The target is a plasmid partition protein from Borreliella, possibly just one domain of it: MERFLFLKERLVLNFQKEIHKKIETMKILKEIKDKEYYKLDGYQSFEMFTRDYKIAKSQAYEYLKIANAIDEGLVQENDIIEKGMQNSLFF

The starting binder is an antibody Fv: VH: EVQLVQSGAEVKKPGASVKVSCKASGYTSTIPAIHWVRQAPGQGLEWIGGIFTVIGYAFYRRKFQGRVTMTADTSTSTVYMELSSLRSEDTAVYYCARLDDDYTGFAYWGQGTLVTVSS VL: DVQVTQSPSSLSASVGDRVTITCRSSESIDDFLGVILLSWYLHKPGKAPQLLIYEASNRASGVPDRFSGSGSGTDFTLTISSLQPEDFATYYCQQIYDDTLTFGQGTKVEIK

Computed backbone of the complex, before any changes:
Amino acid sequence: MERFLFLKERLVLNFQKEIHKKIETMKILKEIKDKEYYKLDGYQSFEMFTRDYKIAKSQAYEYLKIANAIDEGLVQENDIIEKGMQNSLFF
Amino acid sequence: EVQLVQSGAEVKKPGASVKVSCKASGYTSTIPAIHWVRQAPGQGLEWIGGIFTVIGYAFYRRKFQGRVTMTADTSTSTVYMELSSLRSEDTAVYYCARLDDDYTGFAYWGQGTLVTVSS
Amino acid sequence: DVQVTQSPSSLSASVGDRVTITCRSSESIDDFLGVILLSWYLHKPGKAPQLLIYEASNRASGVPDRFSGSGSGTDFTLTISSLQPEDFATYYCQQIYDDTLTFGQGTKVEIK
């Protein structure tokens, strides 16, 4: 019983960490795009940068939408993590 | 090769709820969101909202906020859209759709689910 | 919220005709990914919508050369250079620039 409860807690924590890493990736992509940091490596456009990093264009689009919503205060990061856990754990 | 397969047609009374499923197969794992679009009889296409399945976060058009809930089940690769407090004007064909990996446009669509709300 | 408005709402044409449909957005929709986030769809009754054009001017896989898109800023055009029997359908533009993902009202292309 005690080991099972421990493993369940670790499982939940690991899922939370995965969502947090995704949100961090979204924020990193937003900063690279907004500051045009991709030009420092010679990329002419953000699209060219994402292609070389094997980030699908539509994935970048969707990640930037979430990052913009967080930055504009339309949604809180903690709410995304909590709702993401709830929606994923009901699987 | 990506396929989106939806649940069957539904007939509901006003005030009820409906839950439509969308199962993805032939999967490329890189697109994080499934979106929902409807078309009422004699009307155009209308975006309802979407769910970013990798993080389970749903976002809804303001018109539907409070009546729609989207959830995802990664173990079955299935997304659900539930619309509550149904009215006759909610009669429509409901589609799930997703962006192509490289095209910023909805390249993949479910077959559609007819929801009929009749008094 | 970005709105997109199509014109005409319907048109009649014959096989072989050149057809032009316009879409106007309420604000400029370029530069989100360094591209124009406007798409065109074909929709027939009883079938799912089909993506024709993405990013204003790029044909989706399997879309015939007779379909072309153009435009920037607020004014966009879908052109069918020589209408075929299978092209009688309703056409929609859609913007995904802002978070409302709005469709145009649609343009029904009918056989004359």

The site is mostly helical. The antibody's CDR-H2 lies against a largely hydrophobic patch of target I19, K22, M26, I66, V75 and I80, while CDR-H1, CDR-H3 and the light-chain loops gather around target K57, S58, Y61, E62 and K65.

Binder residues are marked HC (heavy chain) or LC (light chain) and numbered sequentially along each chain. All structures and outcomes here come from calculation, not from experiment. Each variant is made from, and compared with, the best design so far, called the parent.

## HC position 31

What does HC I31P do in CDR-H1?

Predicted affinity rises, and the variant becomes the parent. Neither isoleucine nor proline keeps a steady contact with the target, and HC L99 loses its contact with target E62, so the contacts do not explain the gain. Proline may restrict the loop to a useful shape.

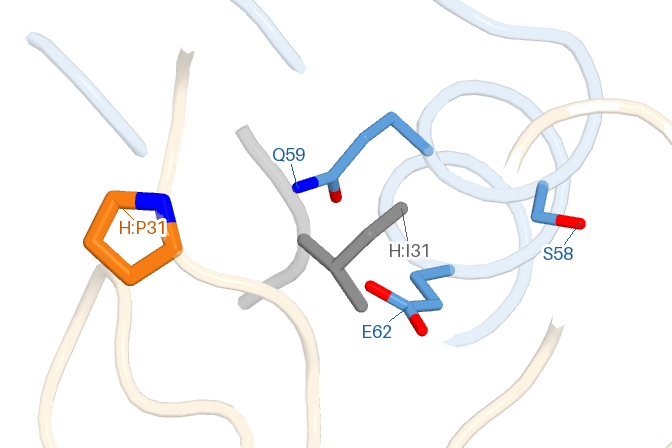
HC I31P with target S58, Q59 and E62, showing the old side chain in gray, the new one in orange and target residues in blue. Throughout, dashed lines are the polar contacts of just the one model drawn; the text counts only contacts that most of the models share.

## LC positions 55 and 99

How does LC E55D + LC D99G fare?

The pair is strongly disfavored by the calculation, and the parent stays. In the parent, LC E55 forms a salt bridge with target K57, while LC D99 only grazes target K65. The variant cannot be placed reliably on the target. A shorter aspartate may fail to reach the lysine, or glycine may loosen CDR-L3.

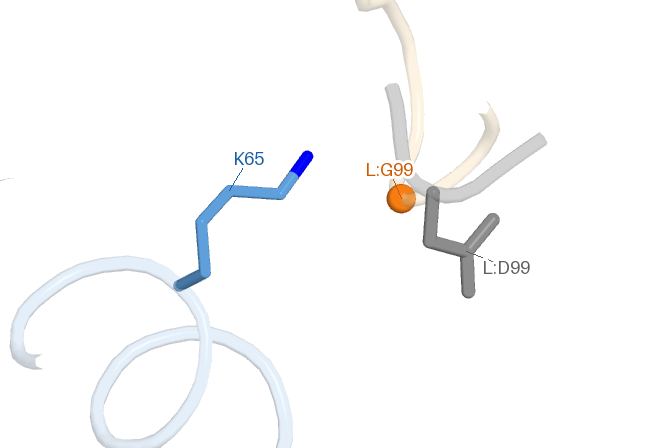
LC D99G near target K65, with the variant overlaid on the parent's pose.

## HC position 33 and LC position 32

What follows from HC A33Y + LC F32W?

Predicted affinity falls sharply, and neither mutation is kept. HC A33 sits against target E62 and makes a backbone hydrogen bond to it, and LC F32 lies along target Y61, L64 and K65. No dependable binding mode emerges for the variant. Both mutations add bulk where the partners already meet, so either could cause crowding.

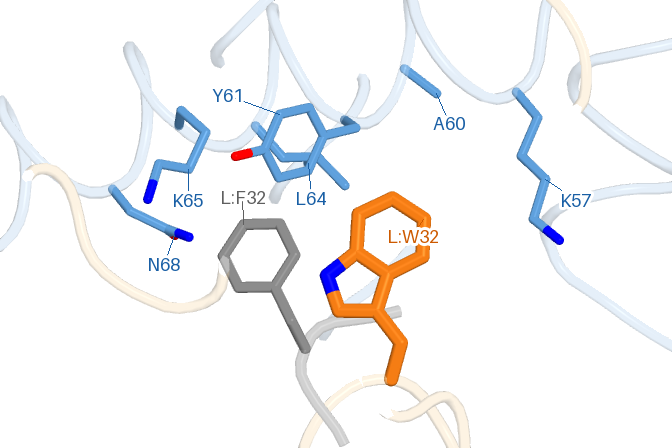
LC F32W overlaid on the parent's pose, among target K57, A60, Y61, L64, K65 and N68.

## HC positions 32 and 104

What is the effect of HC P32L + HC T104I?

This variant is predicted to bind more tightly and becomes the parent. Where proline only brushes target E62, HC L32 rests against target S58, Q59 and E62. HC I104 keeps threonine's contact with target K57 and also reaches target Y61.

Elsewhere, HC F52 gains target M26 and Y63, and HC L99 regains target E62, though some other contacts lapse. The larger aliphatic side chains probably cover this stretch of helix more fully, but their separate contributions are unknown.

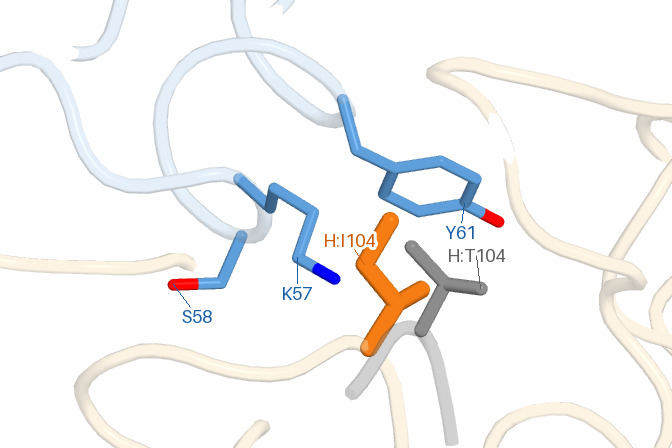
HC T104I beside target K57, S58 and Y61.

## HC position 57

What happens with HC Y57N in CDR-H2?

The mutation is computed to be highly unfavorable and is dropped. The tyrosine lies across target I66, V75 and I80, whereas the variant has no trustworthy placement. Small, polar asparagine is probably a poor cover for these hydrophobic side chains.

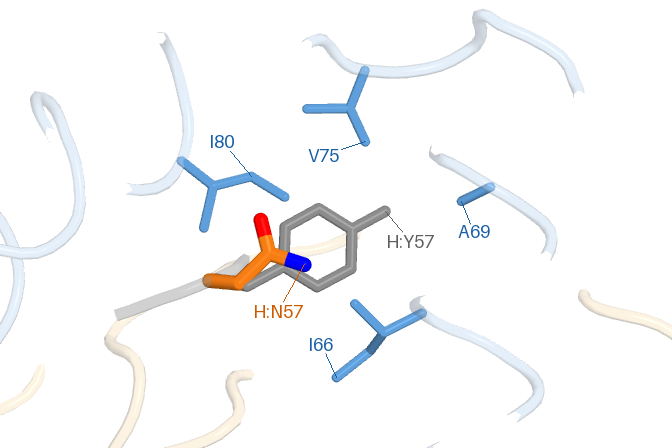
HC Y57N overlaid on the parent's pose, with target I66, A69, V75 and I80.

## HC position 52

How does the complex respond to HC F52V?

Predicted affinity is essentially unchanged, so the parent keeps phenylalanine. The ring touches target M26, Y63 and I66, while valine retains only target I66. LC L33 gains target L64, and CDR-H3 loses some contact with target K57 and E62. The ring's extra reach appears dispensable.

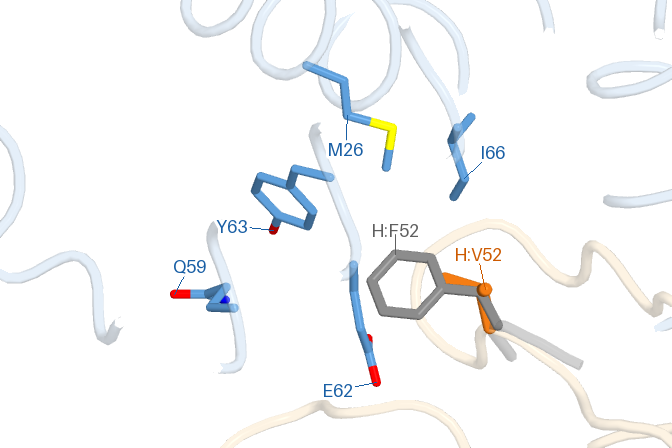
HC F52V among target M26, Q59, E62, Y63 and I66.

## HC position 55

What does an aromatic ring do in HC I55Y?

It is predicted to destabilize the complex severely, and isoleucine stays. Both side chains contact target K22, M26, I66 and I80, but tyrosine trades target I19 for target Y63. Meanwhile, HC F52 loses target M26 and Y63, and HC V54 loses target K22.

New hydrogen bonds to target N87 and S58 do not compensate. The patch seems to fit a compact, branched side chain better than a long ring that disturbs its neighbors.

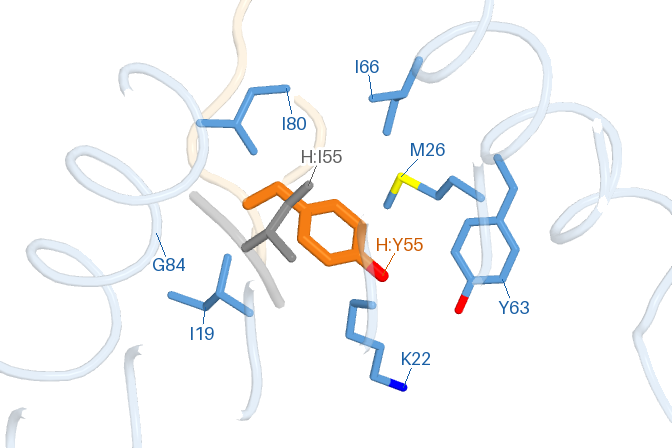
HC I55Y with target I19, K22, M26, Y63, I66, I80 and G84.

## HC position 53 and LC position 32

Where does HC T53V + LC F32L lead?

The calculation finds little difference, and the parent is retained. The backbone hydrogen bond from HC T53 to target S88 fades to a glancing contact. LC L32 only skims target K33 and Y61, where phenylalanine rests on target Y61 and L64. Unless the mutations offset each other, these interactions seem to matter little.

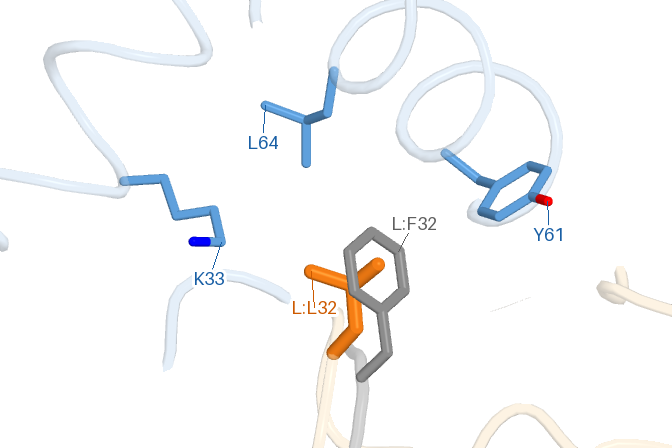
LC F32L near target K33, Y61 and L64.

## HC position 101

What comes of HC D101F in CDR-H3?

The variant is predicted to bind far more weakly and is set aside. HC D101 makes a backbone hydrogen bond to target S58, and with phenylalanine the binding arrangement becomes uncertain. Even a backbone contact can depend on the side chain: a bulky hydrophobe may reshape the loop that presents it.

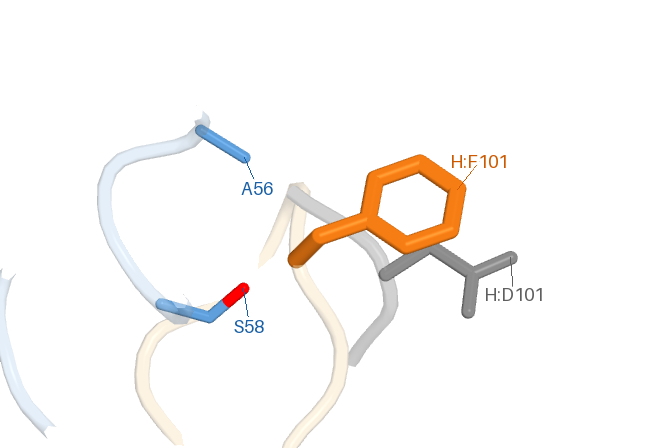
HC D101F overlaid on the parent's pose, beside target A56 and S58.

## HC position 55 and LC position 33

How do the positive charges of HC I55R + LC L33K affect the design?

The calculation strongly disfavors them, leaving the parent in place. HC I55 nestles among target I19, K22, M26, I66 and I80, and LC L33 among target F46, K57, A60 and Y61. The variant yields no reliable complex. Each mutation puts a charge into a mostly nonpolar setting that already contains a lysine, which is probably costly.

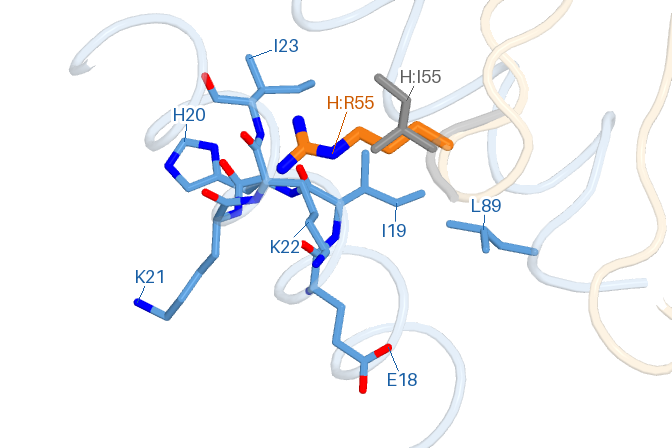
HC I55R overlaid on the parent's pose, with target E18 through I23 and L89.

## HC positions 53 and 104

What about HC T53E + HC I104H?

Predicted affinity falls steeply, and the pair is discarded. In the parent, HC T53 makes a backbone hydrogen bond to target S88, and HC I104 leans on target K57 and Y61. The variant's contacts cannot be assigned with confidence. The new charge, the more polar histidine or both could be responsible.

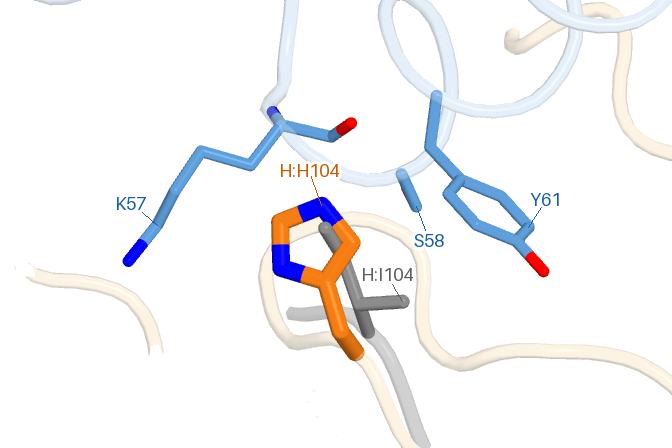
HC I104H overlaid on the parent's pose, next to target K57, S58 and Y61.

## HC positions 103 and 104

How does HC Y103P + HC I104T compare with the parent?

It is computed to be much less favorable and is not carried forward. Both parent residues touch target K57, and HC I104 also meets target Y61, while the variant finds no settled position. Threonine is compatible with the modelled interface of the starting design, which casts suspicion on proline distorting CDR-H3, although that mutation is not tested alone.

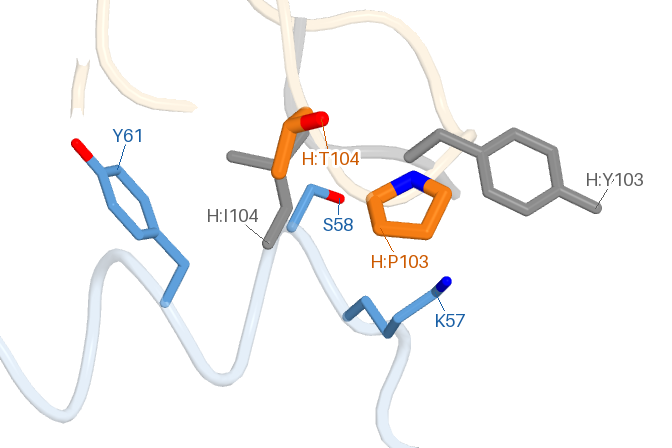
HC Y103P + HC I104T overlaid on the parent's pose, with target K57, S58 and Y61.

## HC position 57 again

What does a different ring do in HC Y57H?

Histidine is predicted to destabilize the complex greatly, so tyrosine remains. No convincing arrangement replaces the parent's packing against target I66, V75 and I80. Together with the asparagine result, this suggests that the patch calls for a broad nonpolar face, which a smaller, more polar ring cannot supply.

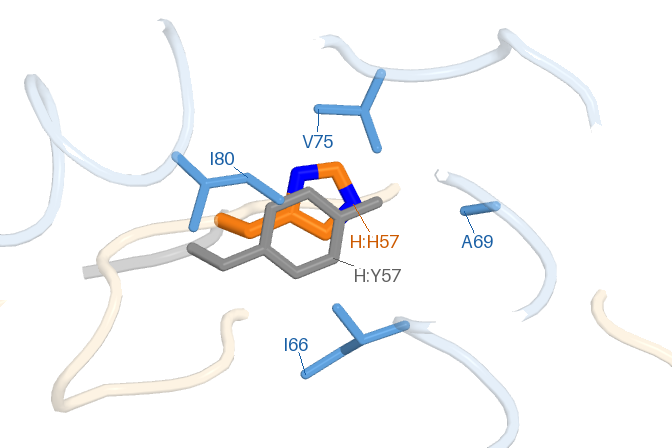
HC Y57H with target I66, A69, V75 and I80.

## LC position 31

What results from LC D31E in CDR-L1?

The mutation is favored by the calculation and joins the parent. Neither acid contacts the target steadily. Nearby LC L33 gains target L64, while target K57 loses its backbone hydrogen bond with HC D102 and its contact with HC Y103. A small adjustment of CDR-L1 is possible, but the contacts offer no clear explanation.

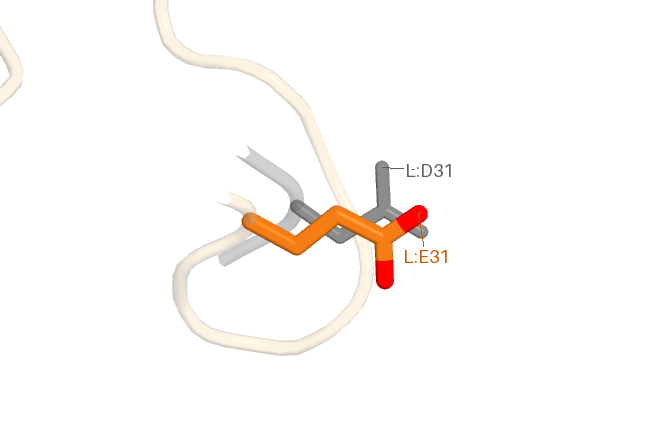
LC D31E, with no target residue close enough to be drawn.

## HC position 100

What does the same exchange do in HC D100E?

It is computed to be about neutral and is not adopted. Both residues make a backbone hydrogen bond to target S58, and LC F32 picks up target K65. Keeping the charge and the backbone interaction probably leaves the extra side-chain length with little to do.

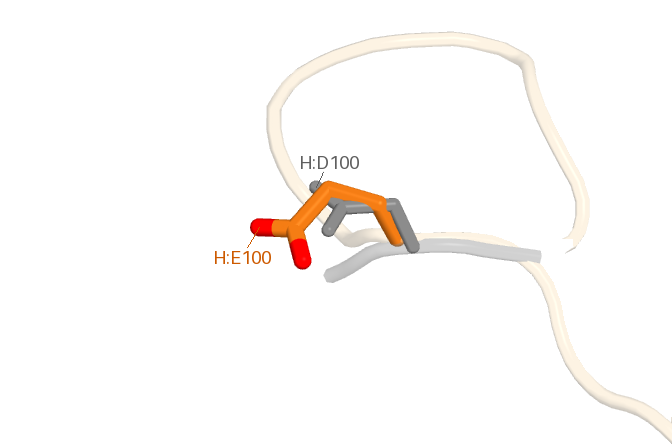
HC D100E, with no target residue near enough to appear.

## HC position 54

How does HC V54R turn out?

The variant is predicted to bind much more weakly, and valine stays. HC V54 rests against target K22, whereas the arginine variant cannot be positioned with any certainty. Lysine's long hydrocarbon stem can accommodate a small hydrophobe, but arginine likely brings both crowding and charge repulsion.

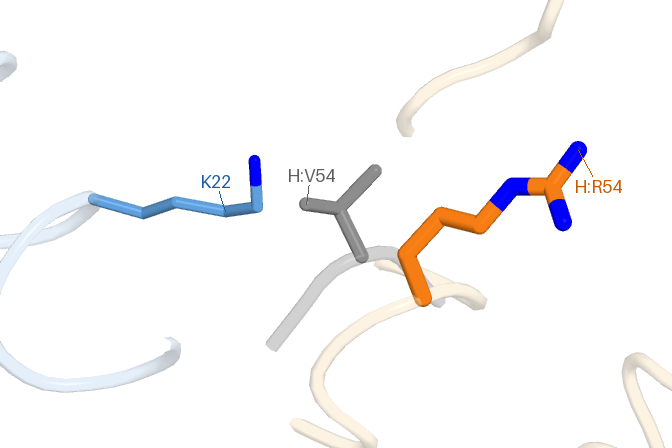
HC V54R overlaid on the parent's pose, beside target K22.

## HC positions 52 and 55

What do the leucines of HC F52L + HC I55L bring?

Predicted affinity falls a long way, and the parent stands. HC L52 keeps target I66 and adds target E62, but HC L55 holds only target M26 and I80, giving up target I19, K22 and I66. HC L32 also loses target S58, and HC A33 its hydrogen bond to target E62.

Since valine is tolerated at HC position 52, the altered branching at HC position 55 is the likelier cause, though the pair cannot establish it.

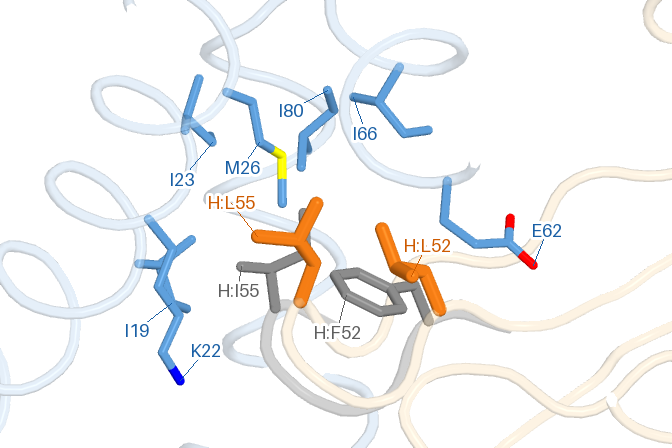
HC F52L + HC I55L among target I19, K22, I23, M26, E62, I66 and I80.

## LC position 32

What is the consequence of LC F32R?

The calculation heavily disfavors it, and phenylalanine is kept. Instead of a ring against target Y61 and L64, there is now a positive charge close to target K33, and the antibody shifts on the target. Heavy-chain contacts appear with target K65, A69 and N87, but HC V54 and HC I55 both lose target K22, and HC I55 loses target I19.

Leucine is tolerated here alongside HC T53V, so the charge is a more plausible cause than loss of the ring.

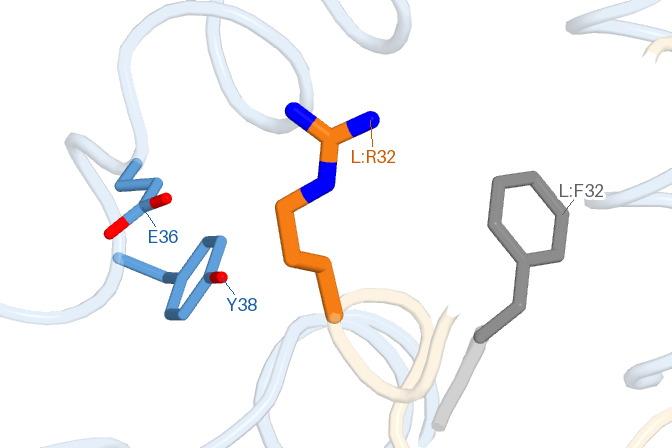
LC F32R with target E36 and Y38, showing the parent overlaid on the variant's pose.

## The resulting design

The best design overall carries HC I31P + HC P32L + HC T104I + LC D31E: VH: EVQLVQSGAEVKKPGASVKVSCKASGYTSTPLAIHWVRQAPGQGLEWIGGIFTVIGYAFYRRKFQGRVTMTADTSTSTVYMELSSLRSEDTAVYYCARLDDDYIGFAYWGQGTLVTVSS VL: DVQVTQSPSSLSASVGDRVTITCRSSESIDEFLGVILLSWYLHKPGKAPQLLIYEASNRASGVPDRFSGSGSGTDFTLTISSLQPEDFATYYCQQIYDDTLTFGQGTKVEIK

It is predicted to bind far more tightly than the starting antibody, with moderate confidence in the modelled interface.

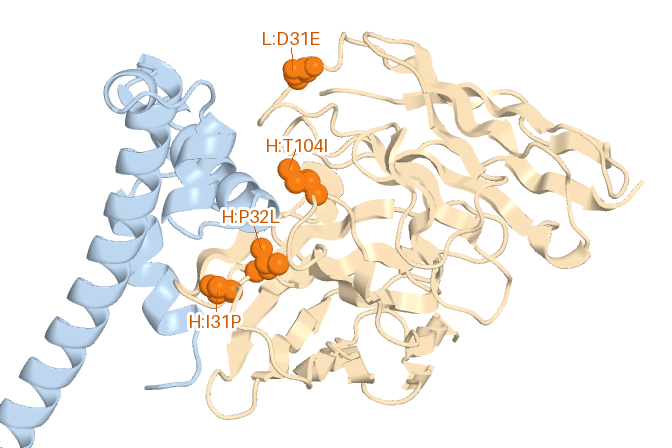
The whole final complex, with the target in pale blue, the binder in pale orange and side chains that differ from the start as orange spheres.

## What this target wants from a binder

On the hydrophobic patch, the predictions favor a closely fitted CDR-H2: small, nonpolar HC V54 against target K22, branched HC I55 among target I19, M26, I66 and I80, and the broad ring of HC Y57 over target V75 and I80. HC position 52 is more forgiving and accepts valine.

Around target K57 to E62, they favor aliphatic side chains at HC positions 32 and 104, introduced together, with LC L33 and a moderately sized hydrophobe at LC position 32 against target Y61. The best design also retains the salt bridge from LC E55 to target K57 and the backbone hydrogen bonds from its acidic CDR-H3 to target S58. HC P31 and LC E31 are favored without steady target contacts of their own.

The predictions argue against positive charge near target K22 or K33, smaller polar residues at HC position 57, and aromatic bulk at HC positions 55 and 101. Even conservative swaps at HC I55 and LC E55 deserve caution, although the evidence for that comes only from paired mutations.